A surface that mixes acidic and basic side chains with aromatic and aliphatic ones poses a chemical problem: a binder must cover the greasy parts without burying a charge that has no partner. Here that surface belongs to an 8-oxo-dGTP diphosphatase from Bacillota, and the binder is a nanobody. Every structure and every effect on binding described here is a computational prediction, not a measurement.

Target sequence: MAAVEQAVFTTLCMVSDQAGRILVQERIGTAWDGLAFPGGHVESGESFVESVIREVWEETGYQIKTPSLCGIKQFSMENGGRYVILLFKSDRFEGHLQSSPEGRVFWLKRSRIKEYPLARDLDLMLELFESEDKSEFYYAPDGSCRLL

Starting nanobody: EVQLVESGGGLVQPGGSLRLSCAASGFDFEYFYISWVRQAPGKGLEWIGRIIGTYSPLYNPSLKSLVTISRDNSKNTLYLQMNSLRAEDTATYYCAKEKPYDYESEDYIKQLAYWGQGTTVTVSS

The two are predicted to dock like this:
Amino acid sequence: MAAVEQAVFTTLCMVSDQAGRILVQERIGTAWDGLAFPGGHVESGESFVESVIREVWEETGYQIKTPSLCGIKQFSMENGGRYVILLFKSDRFEGHLQSSPEGRVFWLKRSRIKEYPLARDLDLMLELFESEDKSEFYYAPDGSCRLL
Amino acid sequence: EVQLVESGGGLVQPGGSLRLSCAASGFDFEYFYISWVRQAPGKGLEWIGRIIGTYSPLYNPSLKSLVTISRDNSKNTLYLQMNSLRAEDTATYYCAKEKPYDYESEDYIKQLAYWGQGTTVTVSS
Repeated sequence: MAAVEQAVFTTLCMVSDQAGRILVQERIGTAWDGLAFPGGHVESGESFVESVIREVWEETGYQIKTPSLCGIKQFSMENGGRYVILLFKSDRFEGHLQSSPEGRVFWLKRSRIKEYPLARDLDLMLELFESEDKSEFYYAPDGSCRLL
Repeated sequence: EVQLVESGGGLVQPGGSLRLSCAASGFDFEYFYISWVRQAPGKGLEWIGRIIGTYSPLYNPSLKSLVTISRDNSKNTLYLQMNSLRAEDTATYYCAKEKPYDYESEDYIKQLAYWGQGTTVTVSS
């Protein structure tokens, strides 16, 4: 008999272009703002791929093509369930870039990303986005974490 | 059991440099984020940066030009190198270990649970 557990599924997408740039969003209005990637909660009945395409469009105006799952970040919630972030990347898109009311969206040279404040863990998640041999960012319940 | 002990504070002239140490014990040093945080007199906490394992440190960008975080795993010790100090850098400096992840907050300070006693840096003008 398989165990059943509660989970929250979310997506995050690194969108890149042919010029070594990545698409970032400036988060505003929190105690610790920083650059993040587009993404959000997977809706009931929604496929993970459909979810990431929808979130990128809603937040940036781009219709991404062929997003690729490249990793997973996960941690335990207080209620004992799992919070799962599906990490996608895409280098194909159509449309016109539009910032959201929550913050500016813009292209940034990948090499300059640490010149900006980063949303929590984006620095370590970049290791996953860019790795050939790691696929998980795991927070254990005791607060330890590893790339696996 | 978890212990973090800061040292190396003191009086320094403006433009000077100082290296703080944080000796850690009671947990597996490599697998936890450890942060440096400071508190100027009468002010709130300010997150300086953090480090884990063998990965590069992440810094508060407003302090990045002032500080370098490093570690010595053989001594279970974390360091904060500070350069070109100004009077506004006068503060108590703490190292702190993260508690289990709180997904409801992206506030790096609220994720910290085990704090050292702090070491005081005074930059006289």

Numbering runs sequentially along each chain, not by an antibody scheme. At the start, the binder's CDR1 lies along the target's Asp142 to Arg146, CDR2 meets the helix carrying Asp123 and Leu124, and CDR3 gathers around Phe75 and Arg120. Each variant is made from the current lead, initially this nanobody, and compared with it.

## Arg50 to Ile

What happens when the binder's Arg50, in CDR2, becomes a nonpolar Ile?

Result: Predicted affinity is far lower. Arg50 forms salt bridges with the target's Asp121 and Asp123, despite lying near the like-charged Arg120. Ile rests against the target's Trp32 instead, and the binder shifts, its Tyr55 leaving the target's Leu147. The lost charge pairing, the shift or both may be responsible.

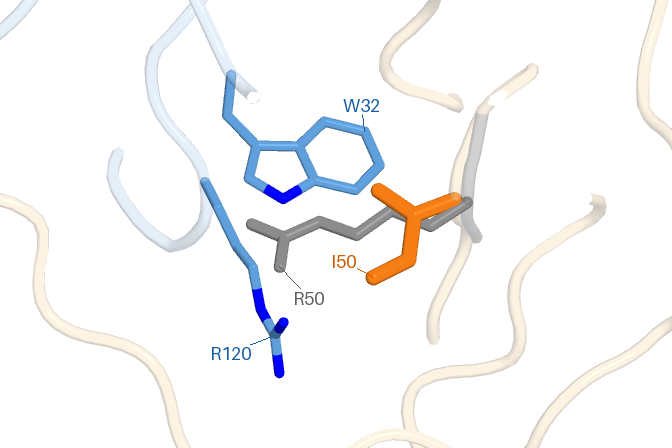
Arg50 to Ile near the target's Trp32 and Arg120, with the old binder overlaid on the new pose; the old side chain is gray, the new one orange and target residues blue. Dashes in these pictures mark polar contacts in a single prediction; the description keeps to bonds found in a majority of the models.

## Ser56 to Val

Does CDR2 benefit from changing Ser56 to the branched, greasier Val?

Result: The modelled interface deteriorates sharply. Ser56 only grazes the target's Lys114 and Asp123, whereas Val presses against Glu115, Tyr116 and Pro117. The binder moves, and its Tyr33 switches its hydrogen bond from the target's Asp121 to Asp123. The new contacts apparently come at the expense of the overall fit.

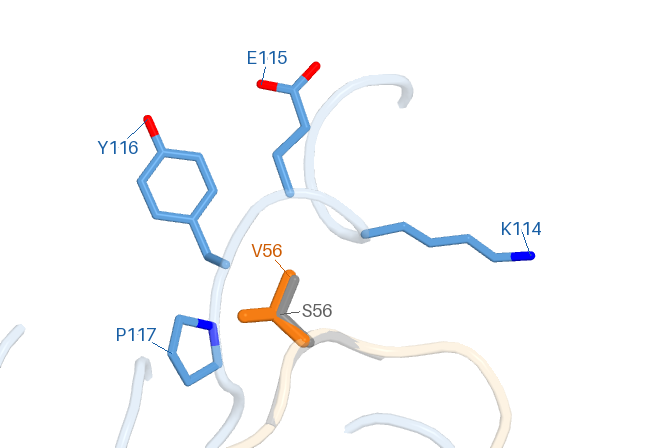
Ser56 to Val beside the target's Lys114 to Pro117, with the old binder overlaid on the new pose.

## Glu98 to Met

What follows from removing a CDR3 charge with Glu98 to Met?

Result: Computed binding is about the same, and the current lead stays. The salt bridge from Glu98 to the target's Arg120 disappears, as does the hydrogen bond from the binder's Gln111 to that arginine. Met lies against the target's Tyr139, which may compensate.

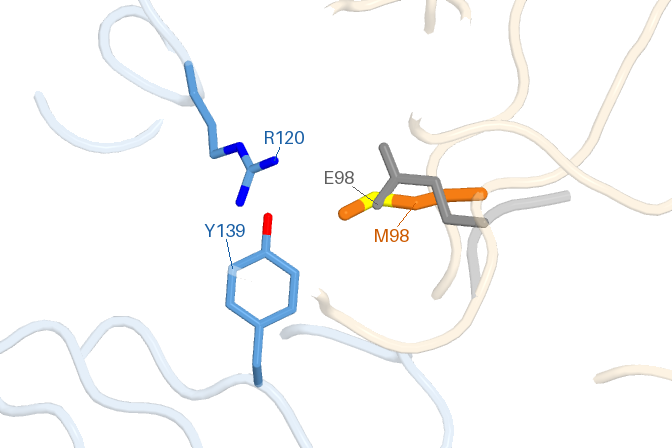
Glu98 to Met, with the target's Arg120 and Tyr139.

## Tyr101 to Phe

How does the interface respond to Tyr101 to Phe, which removes a hydroxyl from CDR3?

Result: Predicted affinity is essentially unchanged, so Tyr stays. Either ring sits against the target's Phe75, Arg120 and Tyr139, suggesting that the hydroxyl adds little in this design.

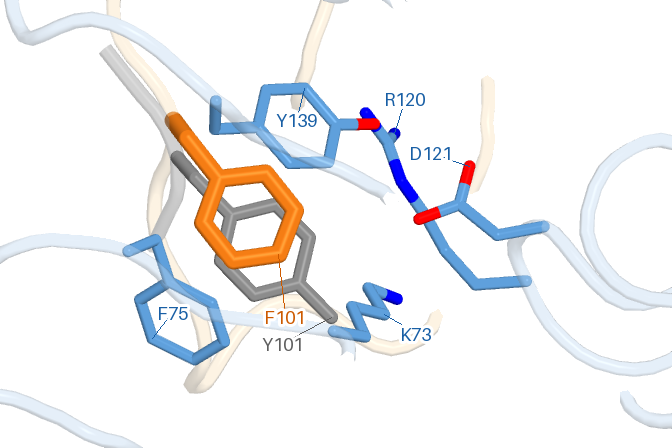
Tyr101 to Phe among the target's Phe75, Arg120 and Tyr139.

## Tyr101 to Asp

With the target's Arg120 nearby, what does the binder edit Tyr101 to Asp do?

Result: The edit is computed to be highly unfavorable. The variant cannot be placed reliably on the target, so there are no new contacts to interpret. Since Phe is tolerated, the likely problem is losing the ring that covers the target's Phe75, Arg120 and Tyr139.

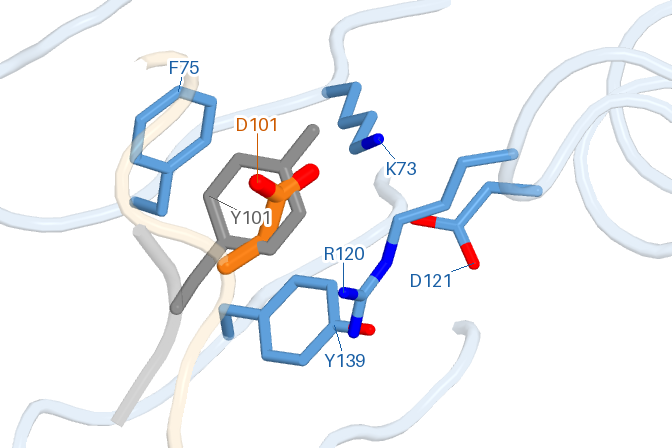
Tyr101 to Asp, superimposed on the earlier pose, with the target's Phe75, Arg120 and Tyr139.

## Asp107 to Glu

Does lengthening an acidic CDR3 side chain, Asp107 to Glu, make a difference?

Result: The modelled interaction holds steady, and the edit is not kept. Asp107 has no consistent partner, and Glu merely brushes the target's Trp32. A hydrogen bond appears between the binder's Tyr101 and the target's Lys73, without evident benefit.

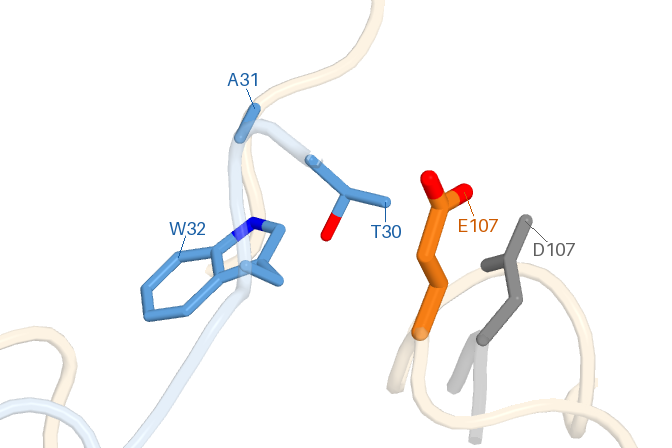
Asp107 to Glu near the target's Thr30, Ala31 and Trp32.

## Ser56 to Asn

How does CDR2 take a larger polar side chain, with Ser56 to Asn?

Result: Computed binding hardly moves, and Ser remains. Like Ser, Asn only skims the target's Lys114. The trouble with Val therefore seems to lie in its branching or nonpolar character more than its size.

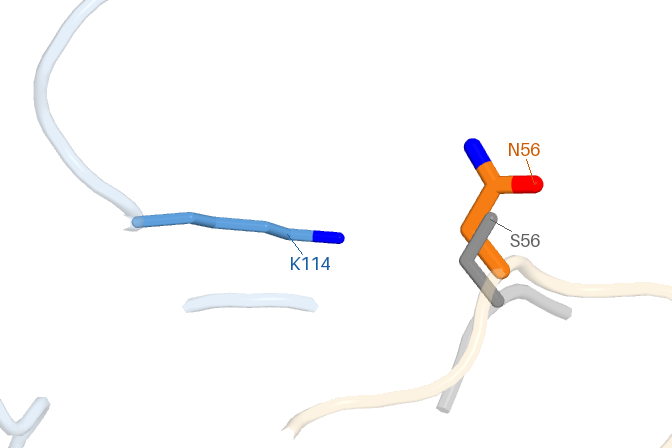
Ser56 to Asn beside the target's Lys114.

## Tyr33 to Glu

What if CDR1 trades a ring for an acid, through Tyr33 to Glu?

Result: The modelled interaction gets weaker. Tyr33 hydrogen-bonds to the target's Asp121 and lies against Tyr139 and Cys145. With Glu, the binder adopts a different pose, gaining a salt bridge to the target's Arg120 but bringing the new acid close to Asp121 and Asp123. Repulsion and lost ring packing probably outweigh the bridge.

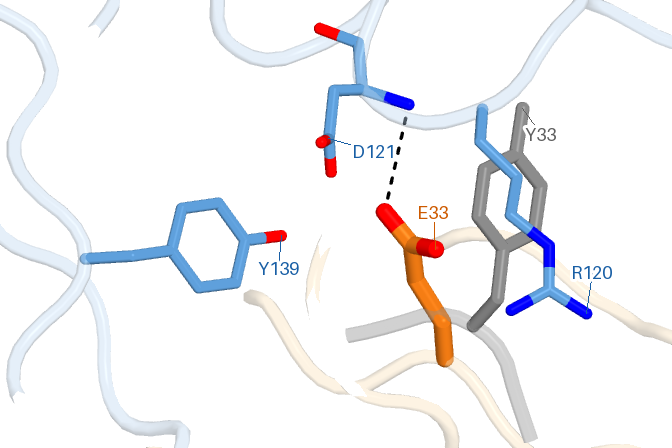
Tyr33 to Glu with the target's Arg120, Asp121 and Tyr139, the old binder overlaid on the new pose.

## Glu98 to Val

How does a short nonpolar side chain fare in CDR3, with Glu98 to Val?

Result: The edit is computed to be neutral and is set aside. Val gives up the salt bridge to the target's Arg120 and scarcely reaches Gly143, while the binder's Tyr33 gains contact with the target's Leu124. Together with the Met variant, this suggests that the bridge is dispensable.

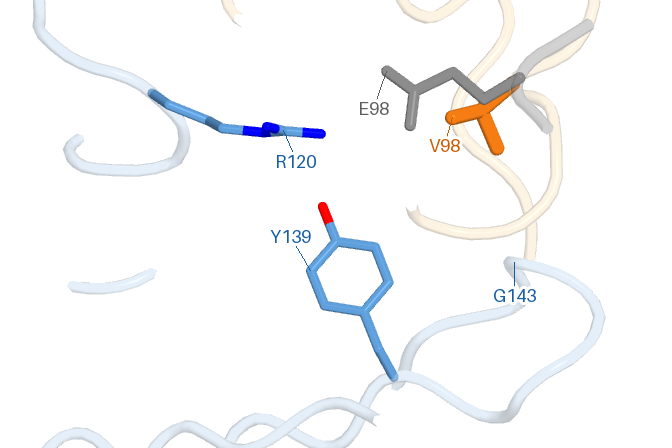
Glu98 to Val, with the target's Arg120, Tyr139 and Gly143.

## Glu104 to Arg

What comes of reversing a CDR3 charge with Glu104 to Arg?

Result: Computed binding goes up, and this variant becomes the current lead. Glu104 has no stable contact, but Arg forms a salt bridge with the target's Glu78, the likeliest source of the gain. Elsewhere, the binder's Tyr101 gains a hydrogen bond to the target's Lys73, its Tyr33 loses the bond to Asp121, and its Asp102 comes near the like-charged Glu78.

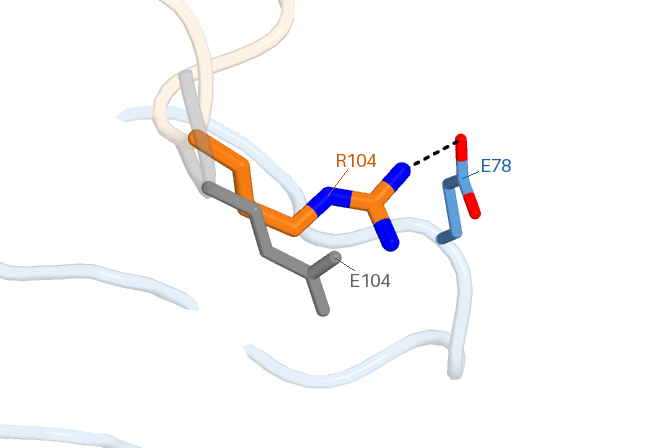
Glu104 to Arg, with the target's Glu78.

## Tyr33 to Phe

With Arg104 in place, what does removing a CDR1 hydroxyl, Tyr33 to Phe, do?

Result: The modelled interface improves, and Phe33 joins Arg104 in the current lead. Before this edit, Tyr33 rests on the target's Cys145 and no longer bonds to Asp121. Phe fits against Leu124 and Tyr139 as well as Cys145. Burying an unpaired hydroxyl costs energy, so a plain ring may suit this nonpolar patch better, consistent with the poor showing of Glu.

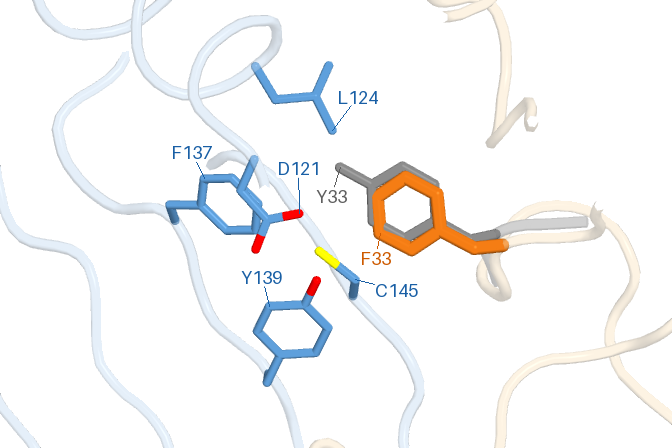
Tyr33 to Phe among the target's Asp121, Leu124, Phe137, Tyr139 and Cys145.

## Arg50 to Asn

What happens when the CDR2 charge gives way to a neutral amide, Arg50 to Asn?

Result: Predicted affinity stays about level, and Arg is retained. In the current lead, Arg50 pairs with the target's Asp121 but also lies near Arg120. Asn makes no lasting contact, so losing attraction and repulsion together may cancel out. The Ile penalty may thus owe more to the shifted pose than to lost charge, although that edit was made in a different design.

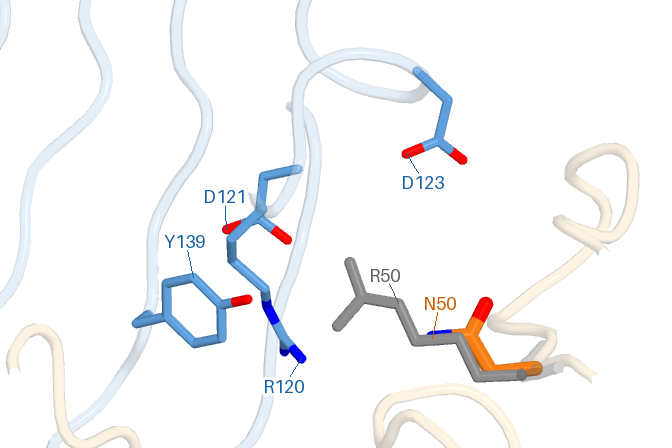
Arg50 to Asn near the target's Arg120, Asp121 and Asp123.

## Phe32 to Leu

How does swapping one hydrophobic CDR1 residue for another, Phe32 to Leu, play out?

Result: Computed binding goes down steeply. Phe32 lies across the target's Asp142, Gly143 and Ser144, and the Leu variant finds no dependable pose. Glycine leaves the backbone exposed, and a flat ring may cover it in a way that a branched chain cannot.

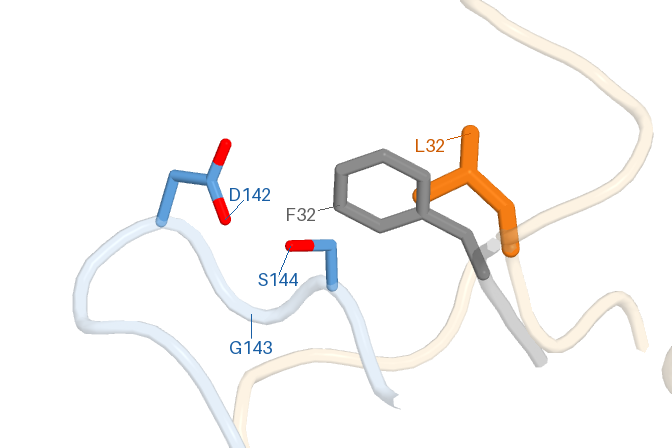
Phe32 to Leu, superimposed on the earlier pose, with the target's Asp142, Gly143 and Ser144.

## Glu106 to Asp

Does shortening a CDR3 acid, Glu106 to Asp, matter?

Result: The modelled interaction is about as strong as before, so Glu stays. Glu106 forms a salt bridge with the target's Arg27, whereas Asp lies against Trp32. Either the exchange is even or neither contact contributes much.

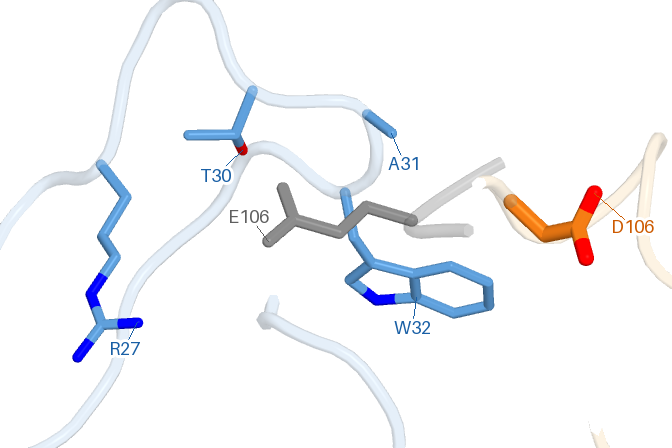
Glu106 to Asp, with the target's Arg27 and Trp32.

## Asp107 to Ser

What does a small neutral side chain do in CDR3, with Asp107 to Ser?

Result: Predicted affinity is higher, and the edit is carried forward. Asp and Ser each only graze the target's Trp32, so direct contacts do not explain the gain. Around them, the binder's Pro100 meets the target's Gly143, its Asp102 gains a backbone hydrogen bond to Arg120, and its Tyr108 bonds to the backbone of Asp121. The target's Arg120 is no longer close to the binder's Arg50 or bridged to its Glu98. Removing the charge may let CDR3 settle differently, which the still acidic Glu would not.

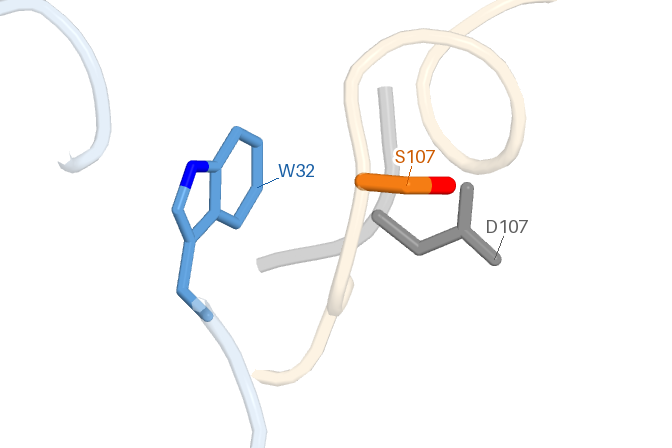
Asp107 to Ser beside the target's Trp32.

## What this target wants

The best design overall combines Glu104 to Arg, Tyr33 to Phe and Asp107 to Ser. Its predicted affinity is far higher than the starting nanobody's, and its interface is modelled with confidence.

Final sequence: EVQLVESGGGLVQPGGSLRLSCAASGFDFEYFFISWVRQAPGKGLEWIGRIIGTYSPLYNPSLKSLVTISRDNSKNTLYLQMNSLRAEDTATYYCAKEKPYDYRSESYIKQLAYWGQGTTVTVSS

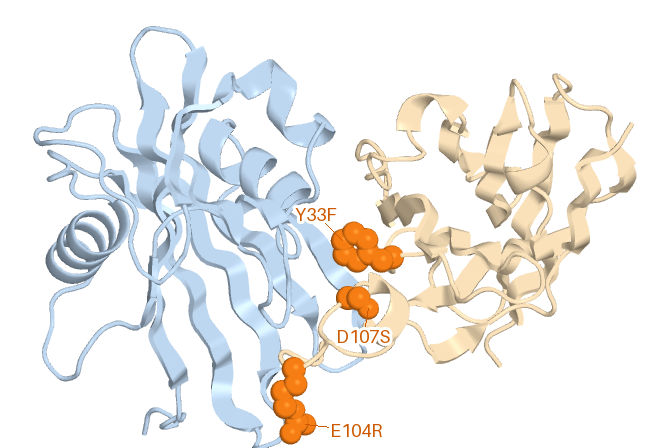
The whole final complex, with the target pale blue, the binder pale orange and side chains that differ from the start as orange spheres.

The predictions favor aromatic rings at the heart of the interface: the binder's Phe32 over the target's Asp142 to Ser144, its Phe33 against Leu124, Tyr139 and Cys145, and Tyr or Phe at its position 101 against Phe75, Arg120 and Tyr139. The binder's Tyr31, Tyr55, Tyr108 and Gln111 also make contacts, but their preferences are untested.

Charge is favored selectively. The models prefer Arg at binder position 104, facing the target's Glu78, and a small neutral Ser at binder position 107, while the salt bridges from the binder's Arg50, Glu98 and Glu106 each appear replaceable. The predictions argue against acids at binder positions 33 and 101, Leu at 32, and branched nonpolar side chains at 50 and 56, where new contacts come with a shifted pose.